# Shaping a nanobody against toxin RelE2

A lone tryptophan, carried on a strand near the N-terminus, stands out in the otherwise helical site considered here. It belongs to the target, toxin RelE2 from Alphaproteobacteria, and the binder was a 125-residue nanobody. All structures and binding effects below were computed, and none were measured.

Target sequence: MITWSEAARDSFNGHLEYIVPRSPTGARKIVEAIMEAVDSLEETPFIGRPGRWVDTRELVVAKYPYIVAYRIAKNVVEILYVHHTRQQWPDAGDQLR

Starting nanobody: EVQLVESGGGLVQPGGSLRLSCAASGVTLSSNFVGWFRQAPGKGREFVATHGNYGGTPRTNYADSVKGRFTISRDNAGNSVYLQMNSLRAEDTAVYYCLFLDFRRSRRRSRGLYWGQGTQVTVSS

Modelled complex:
Amino acid sequence: MITWSEAARDSFNGHLEYIVPRSPTGARKIVEAIMEAVDSLEETPFIGRPGRWVDTRELVVAKYPYIVAYRIAKNVVEILYVHHTRQQWPDAGDQLR
Amino acid sequence: EVQLVESGGGLVQPGGSLRLSCAASGVTLSSNFVGWFRQAPGKGREFVATHGNYGGTPRTNYADSVKGRFTISRDNAGNSVYLQMNSLRAEDTAVYYCLFLDFRRSRRRSRGLYWGQGTQVTVSS
């Protein structure tokens, strides 16, 4: 089961707010790549590397400069943040609470 | 099947107002990314406005050319998106398209970018 935190939704929407005006087709491709990566975590939740935030993991999105930060609790994968690799990471306390 | 149908276009004098509507079927607009683009004759599609509302806090963005004159909004009960256009100018003449970017997964529906068929707005004396 995959859930999305508020911060994950906000960061994803922020990326789309930037991309859609510039390239709706590019936005569609990036959405598909990110969501395919997220979907893969349902079957293979440990495929991501250990993340920079305590008790988190990171999955690099193929072909695009995005990283999905997530954590695993019981049988739930929680998407915590969608990071663009050219941006600074936010503070861990805000994203994990 | 996802369908987006725009309406509310027409002929209006400079300085006038129009309200465009985009009604969706086959999908719920309340949890995804929506927007408006326009296309003048002989030009490519141009960004007008976007509205992102996933998890509660709305985010709106406007092209510089329409800021302060156009307002994007949505009506969850009617599964519709609107574009209020005030102080219209000749350069706003275009076909207006709504856009829906669906990133929800279902067993029958792949993720996609959807466009409506367009509604003509003509601003002329």

Numbering runs sequentially along each chain rather than by an antibody scheme. Every change was made in the nanobody, and each mutant was built from and compared with the current lead, the best design up to that point.

At the outset, the nanobody's Phe33 in CDR1 lay on the target's Leu16, Glu17 and Val20, while CDR2 reached Arg9 and Glu17. CDR3 covered a largely hydrophobic patch running from the target's Phe12 to Met35 and formed salt bridges with Asp39. Framework aromatics rested on the target's Val20, Pro21 and Pro24.

## CDR3 and the hydrophobic patch

The first mutant had glutamine in place of Tyr54, tyrosine in place of Leu101 and leucine in place of Phe103. It ranked far worse and gave no reliable model of the complex. Tyr54 had lain against the target's Arg9, and the two CDR3 residues had shared its Leu16 and Val31. Adding a hydroxyl and redistributing bulk over that greasy surface may have spoiled the fit.

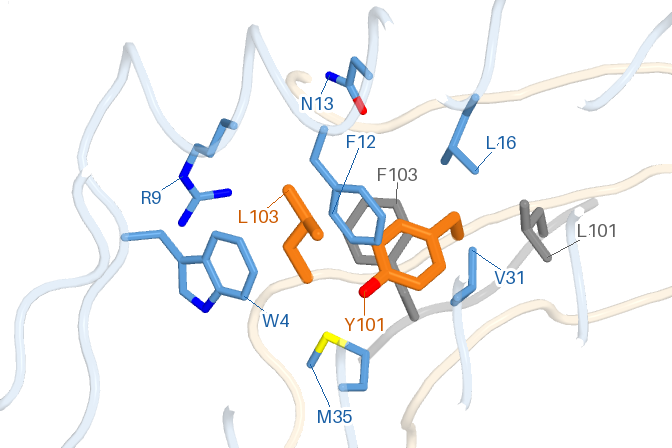
Tyrosine in place of Leu101 and leucine in place of Phe103 near the target's Phe12, Leu16 and Val31, with old side chains gray, new ones orange and target residues blue. Here and below, any dashes link polar atoms that lie close in one sampled model; some don't hold up in repeat predictions, and the text doesn't count them.

Phenylalanine in place of Tyr54, arginine in place of Leu101 and leucine in place of Arg111 brought a large predicted loss. No dependable pose emerged. Arg101 would have put a positive charge beside the target's Arg28, and Leu111 could not replace the old salt bridge to its Asp39. Either could have been costly.

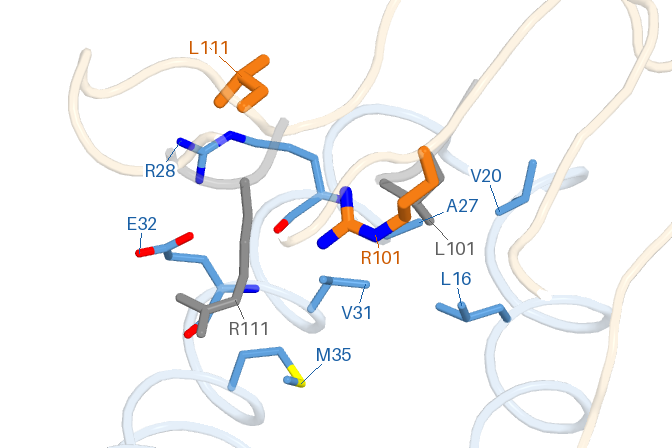
Arginine in place of Leu101 and leucine in place of Arg111, with the target's Leu16, Arg28, Val31 and Met35.

With threonine in place of Ser31 and phenylalanine in place of Leu113, the nanobody scored below the current lead. Position 31 made no lasting contact in either form. Leu113 had touched the target's Pro24 and Arg28, whereas the ring lay on Ala27 and Arg28. The nanobody's Leu99 also left Pro24, suggesting that extra bulk disturbed the packing around the proline.

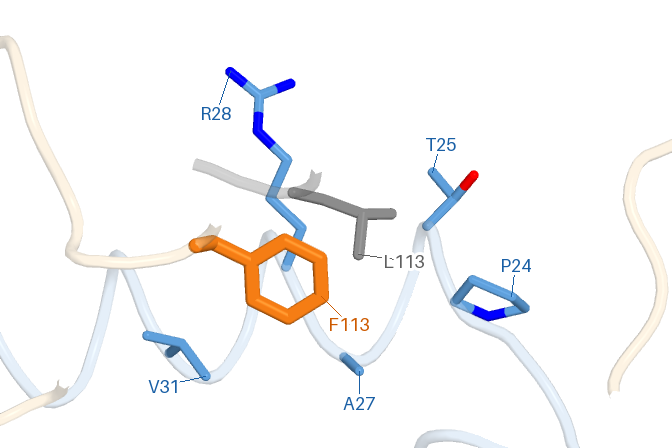
Phenylalanine in place of Leu113, with the target's Pro24, Ala27 and Arg28.

## CDR2, CDR3 and the target's N-terminal end

Threonine in place of Ser31, paired with arginine in place of Tyr54, was predicted to weaken binding. Thr31 only grazed the target's Asn13, and position 54 moved from its Arg9 to Gly14 as the pose shifted. New backbone hydrogen bonds reached the target's Trp4, Asp10 and Asn13, but CDR3 lost packing on Leu16 and Pro24. The polar gains apparently did not repay the hydrophobic losses.

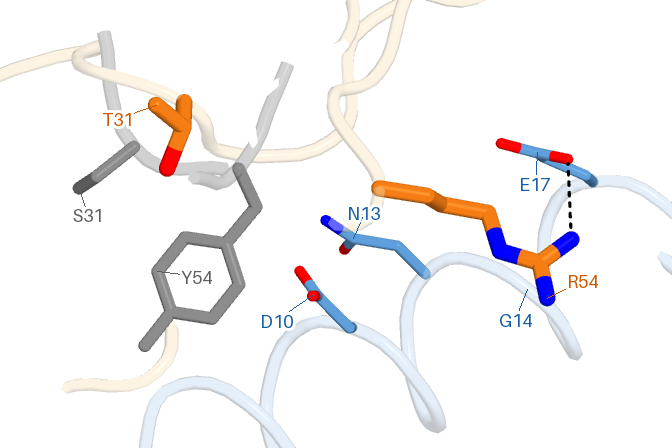
Arginine in place of Tyr54 and threonine in place of Ser31, with the target's Asp10, Asn13, Gly14 and Glu17.

A mutant with tryptophan in place of Leu101, methionine in place of Phe103 and lysine in place of Arg111 scored far below the current lead. It could not be placed on the target with confidence. The changes roughly conserved hydrophobicity and charge, so shape is a plausible explanation: an indole may be too big for the space leucine filled among the target's Leu16, Arg28 and Val31.

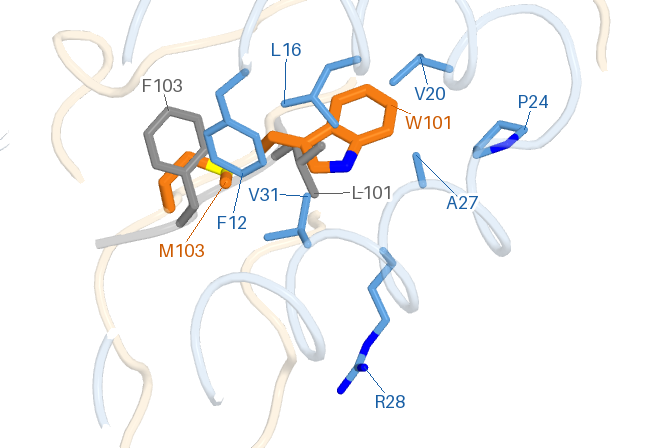
Methionine in place of Phe103 and tryptophan in place of Leu101, with the target's Phe12, Leu16, Arg28 and Val31.

Tryptophan in place of Tyr54, serine in place of Gly55 and leucine in place of Arg105 produced a predicted gain. Where tyrosine had met only the target's Arg9, the broader indole also reached Trp4 and Phe12, a setting suited to a large aromatic face. Ser55 settled against the target's Arg9 and Asp10, which glycine had hardly engaged. Leu105 exchanged the salt bridge to Asp39 for packing on Trp4.

Nearby, the backbone of the nanobody's Gly56 formed a hydrogen bond to the target's Glu6, and its Arg59 gained a salt bridge to Asp10 and contact with Gly14. All three changes were carried forward in the current lead, although their individual shares were unresolved.

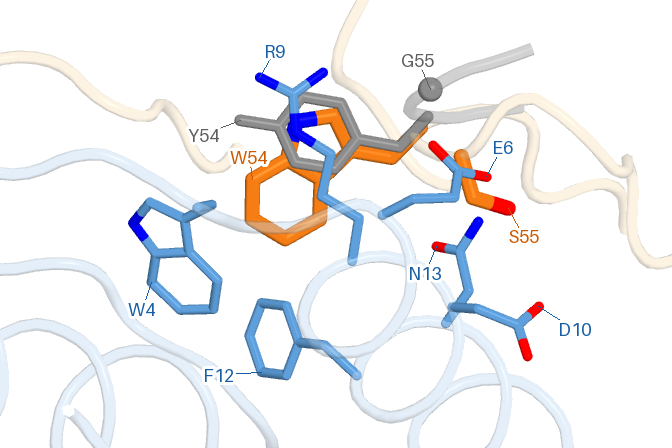
Tryptophan in place of Tyr54 and serine in place of Gly55, with the target's Trp4, Arg9, Asp10 and Phe12.

Threonine in place of Ser55 and glutamine in place of Leu113 ranked far worse. Gln113 still met the target's Pro24 and Arg28, though with a polar amide. Thr55 kept the target's Arg9 but lost Asp10. Trp54 slipped off Trp4 and Arg9, and Gly56 lost its bond to Glu6, so the branched threonine may have crowded the loop.

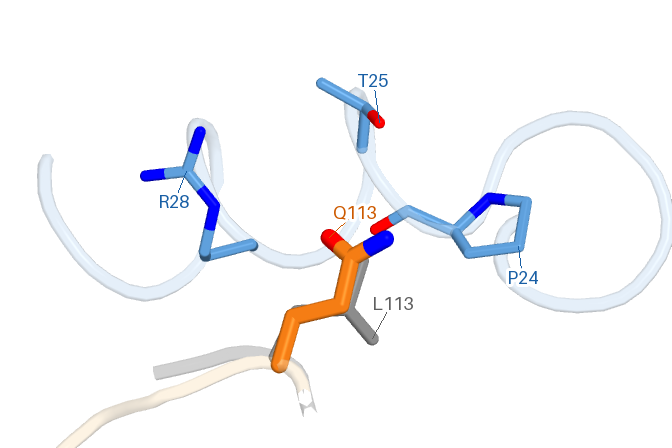
Glutamine in place of Leu113, with the target's Pro24, Thr25 and Arg28.

## CDR1, CDR2 and the helix around Glu17

Leucine in place of Phe33, tyrosine in place of Trp54 and leucine in place of Thr57 led to a predicted loss. Leu33 retained the target's Leu16, Glu17 and Val20. Tyr54, however, touched only its Asn13, and Leu57 lacked even threonine's faint contact with Glu6 and Asp10. The neighboring bonds to those two acids also disappeared, pointing to a less well seated CDR2.

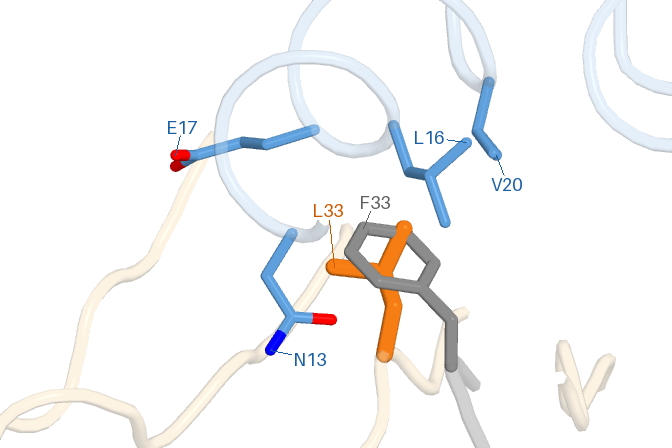
Leucine in place of Phe33, with the target's Leu16, Glu17 and Val20.

Asparagine in place of Phe33 with aspartate in place of Ser55 was predicted to weaken binding greatly, and no trustworthy pose was found. A small amide is a poor substitute for a ring covering the target's Leu16 and Val20. Asp55 would also have faced possible repulsion from the target's Asp10.

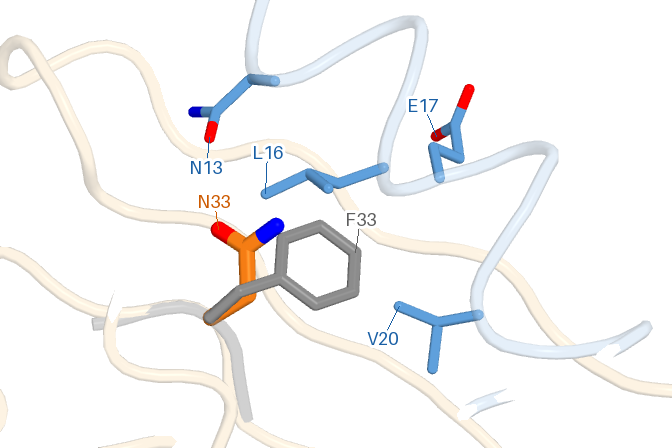
Asparagine in place of Phe33, with the target's Asn13, Leu16, Glu17 and Val20.

The next mutant carried tyrosine in place of Phe33, arginine in place of Ser55 and leucine in place of Gly112. It scored far below the current lead, without a convincing binding pose. Every change added bulk at or near the interface, including at Gly112, which had just brushed the target's Arg28. Crowding was a possible cause, but it could not be traced to one position.

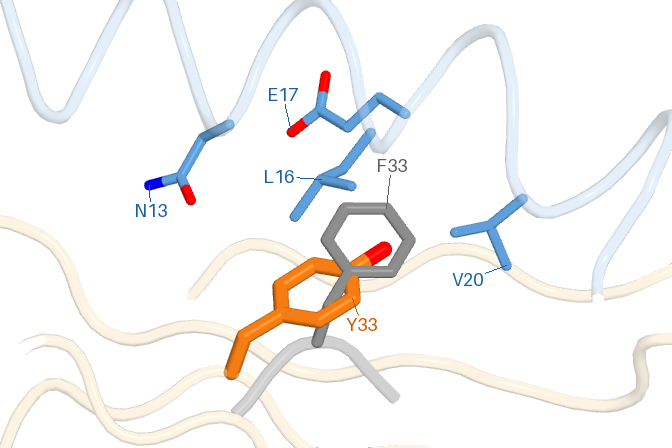
Tyrosine in place of Phe33, with the target's Leu16, Glu17 and Val20.

Histidine in place of Arg59 and methionine in place of Phe103 left the ranking essentially unchanged, and the current lead was kept. His59 replaced the salt bridges to the target's Asp10 and Glu17 with hydrogen bonds, while retaining the packing on Asn13 and Gly14. Met103 held the target's Phe12 and Leu16 but missed Val31. A hydrogen-bond donor at 59 and a flexible hydrophobe at 103 thus seemed adequate together.

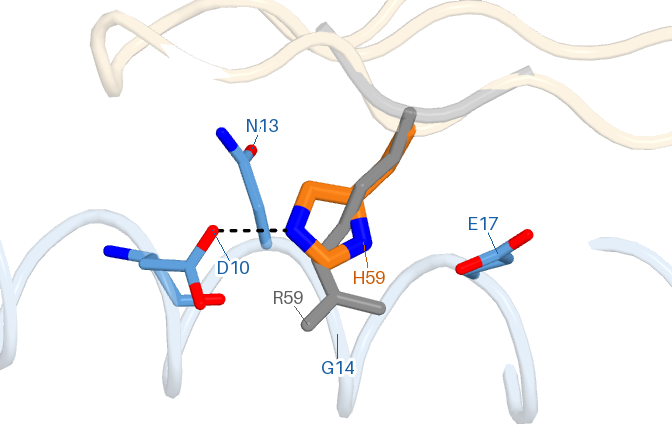
Histidine in place of Arg59, with the target's Asp10, Asn13, Gly14 and Glu17.

A large predicted loss followed from lysine in place of both Phe33 and Trp54. The pose shifted, and Lys33 abandoned the target's Leu16 and Val20 for contact with Asn13 and a salt bridge to Glu17. Lys54 merely skimmed the target's Glu6. The new ion pair was apparently poor compensation for losing both aromatic faces.

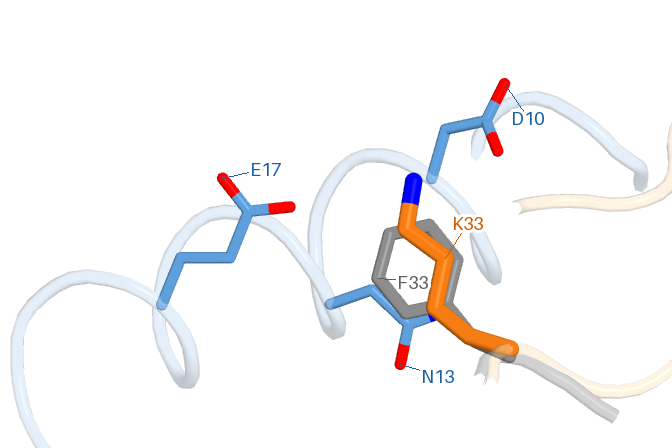
Lysine in place of Phe33, with the target's Asp10, Asn13 and Glu17.

## The two ends of the interface

Phenylalanine in place of both Leu99 and Leu101, with glutamate in place of Leu113, ranked far worse. Phe99 lost the target's Pro24, and Phe101 kept Ala27, Arg28 and Val31 but lost Leu16. Glu113 made a salt bridge to the target's Arg28 while also leaving Pro24. Even the distant bond from Gly56 to the target's Glu6 vanished. The leucines seemed to fit this surface better than rings or a charge.

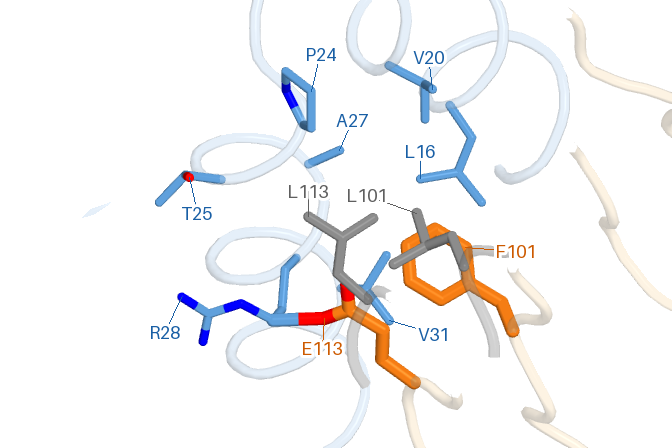
Phenylalanine in place of Leu101 and glutamate in place of Leu113, with the target's Leu16, Pro24, Arg28 and Val31.

Isoleucine in place of Thr50 and alanine in place of Arg109 scored below the current lead. Position 109 had no persistent contact before or after. Ile50 packed against the target's Val20, which threonine had scarcely reached, but Phe33 lost that same valine and Gly56 lost its bond to Glu6. The added contact may simply have displaced an existing one.

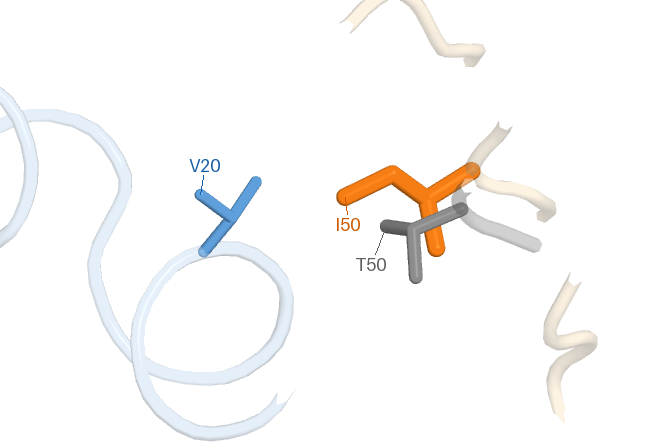
Isoleucine in place of Thr50, with the target's Val20.

Methionine in place of Phe33 and valine in place of Ser55 were together predicted to weaken binding. Met33 kept the ring's partners. Val55 packed on the target's Glu6 and Arg9 and made a backbone hydrogen bond to Asp10, but Trp54 left Trp4, Arg9 and Phe12 for Asn13. As with threonine, a branched residue at 55 accompanied displacement of the indole.

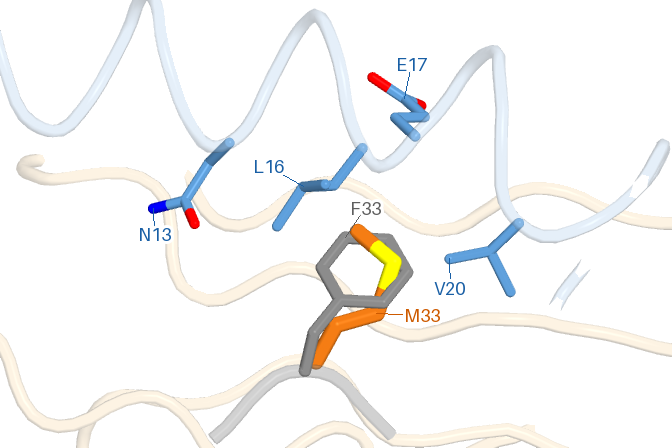
Methionine in place of Phe33, with the target's Leu16, Glu17 and Val20.

With arginine in place of Trp54 and glycine in place of Ser55, the mutant ranked worse. Arg54 turned from the target's Trp4, Arg9 and Phe12 toward Asp10, Asn13 and a salt bridge with Glu17, while Gly55 made only glancing contacts. Arg59 lost its salt bridge to the target's Asp10 and its packing on Asn13 and Gly14, so the two arginines may have competed for one acidic patch.

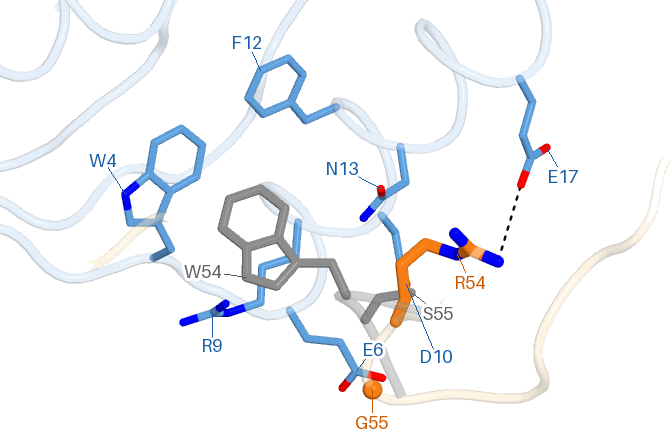
Arginine in place of Trp54 and glycine in place of Ser55, with the target's Trp4, Arg9, Asp10, Phe12 and Glu17.

Arginine in place of both Phe103 and Leu105 gave a large predicted loss and no credible complex. Phe103 had covered the target's Phe12, Leu16 and Val31, and Leu105 its Trp4. Since the starting design had tolerated Arg105, the likelier problem was a charge at 103, facing purely hydrophobic partners.

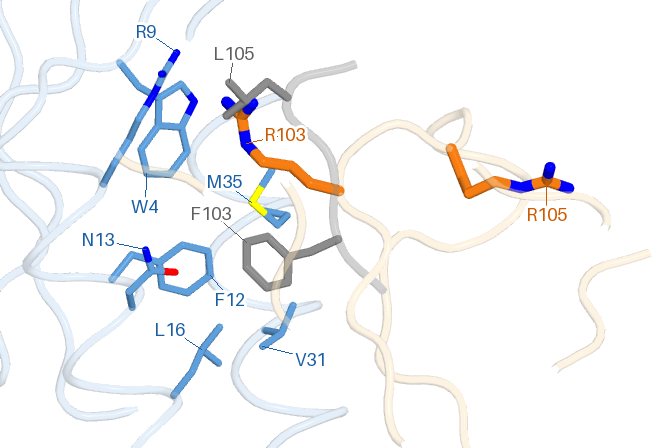
Arginine in place of Phe103 and Leu105, with the target's Trp4, Phe12, Leu16 and Val31.

Threonine in place of Ser31 and arginine in place of Leu105 scored above the current lead, and both changes were kept. Position 31 again had no lasting target contact. Arg105 gave up leucine's packing on the target's Trp4 without recovering its original salt bridge to Asp39. The contacts did not explain this predicted gain.

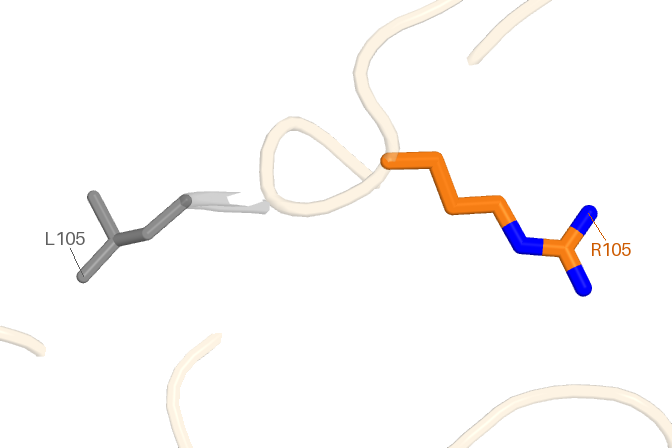
Arginine in place of Leu105, with no target residue close enough to be drawn.

## What the RelE2 surface asks of a binder

That last mutant was the best design overall. It ranked far better than the start, with a confidently predicted interface, and differed from it only at Thr31, Trp54 and Ser55.

Final nanobody: EVQLVESGGGLVQPGGSLRLSCAASGVTLSTNFVGWFRQAPGKGREFVATHGNWSGTPRTNYADSVKGRFTISRDNAGNSVYLQMNSLRAEDTAVYYCLFLDFRRSRRRSRGLYWGQGTQVTVSS

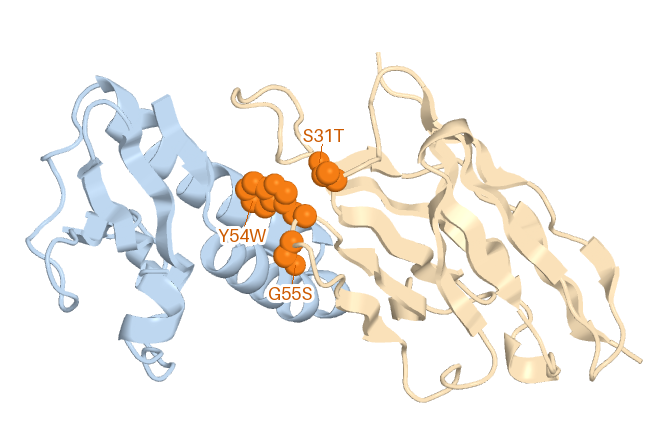
The whole final complex, with the target pale blue, the nanobody pale orange and the side chains that differ from the start as orange spheres.

Most changes were tested in groups, so preferences at single positions remain inferences. In CDR2, the predictions favor tryptophan at 54 against the target's Trp4, Arg9 and Phe12. They favor a small, unbranched serine at 55, with the Gly56 backbone free to reach the target's Glu6. Position 59 suits a hydrogen-bond donor, arginine or histidine, for the target's Asp10 and Glu17.

Elsewhere, the predictions favor hydrophobic cover: phenylalanine at 33 over the target's Leu16 and Val20, and phenylalanine or perhaps methionine at 103 over Phe12 and Leu16. Leucines at 99, 101 and 113 suit the stretch from the target's Leu16 through Pro24 to Arg28, supported by the framework's Phe37, Phe47 and Trp115 around Val20, Pro21 and Pro24.

The predictions argue against charges at 33, 54, 101 and 103, rings in place of those leucines, and extra bulk at 55. New salt bridges obtained at the expense of this packing repeatedly came with a worse ranking.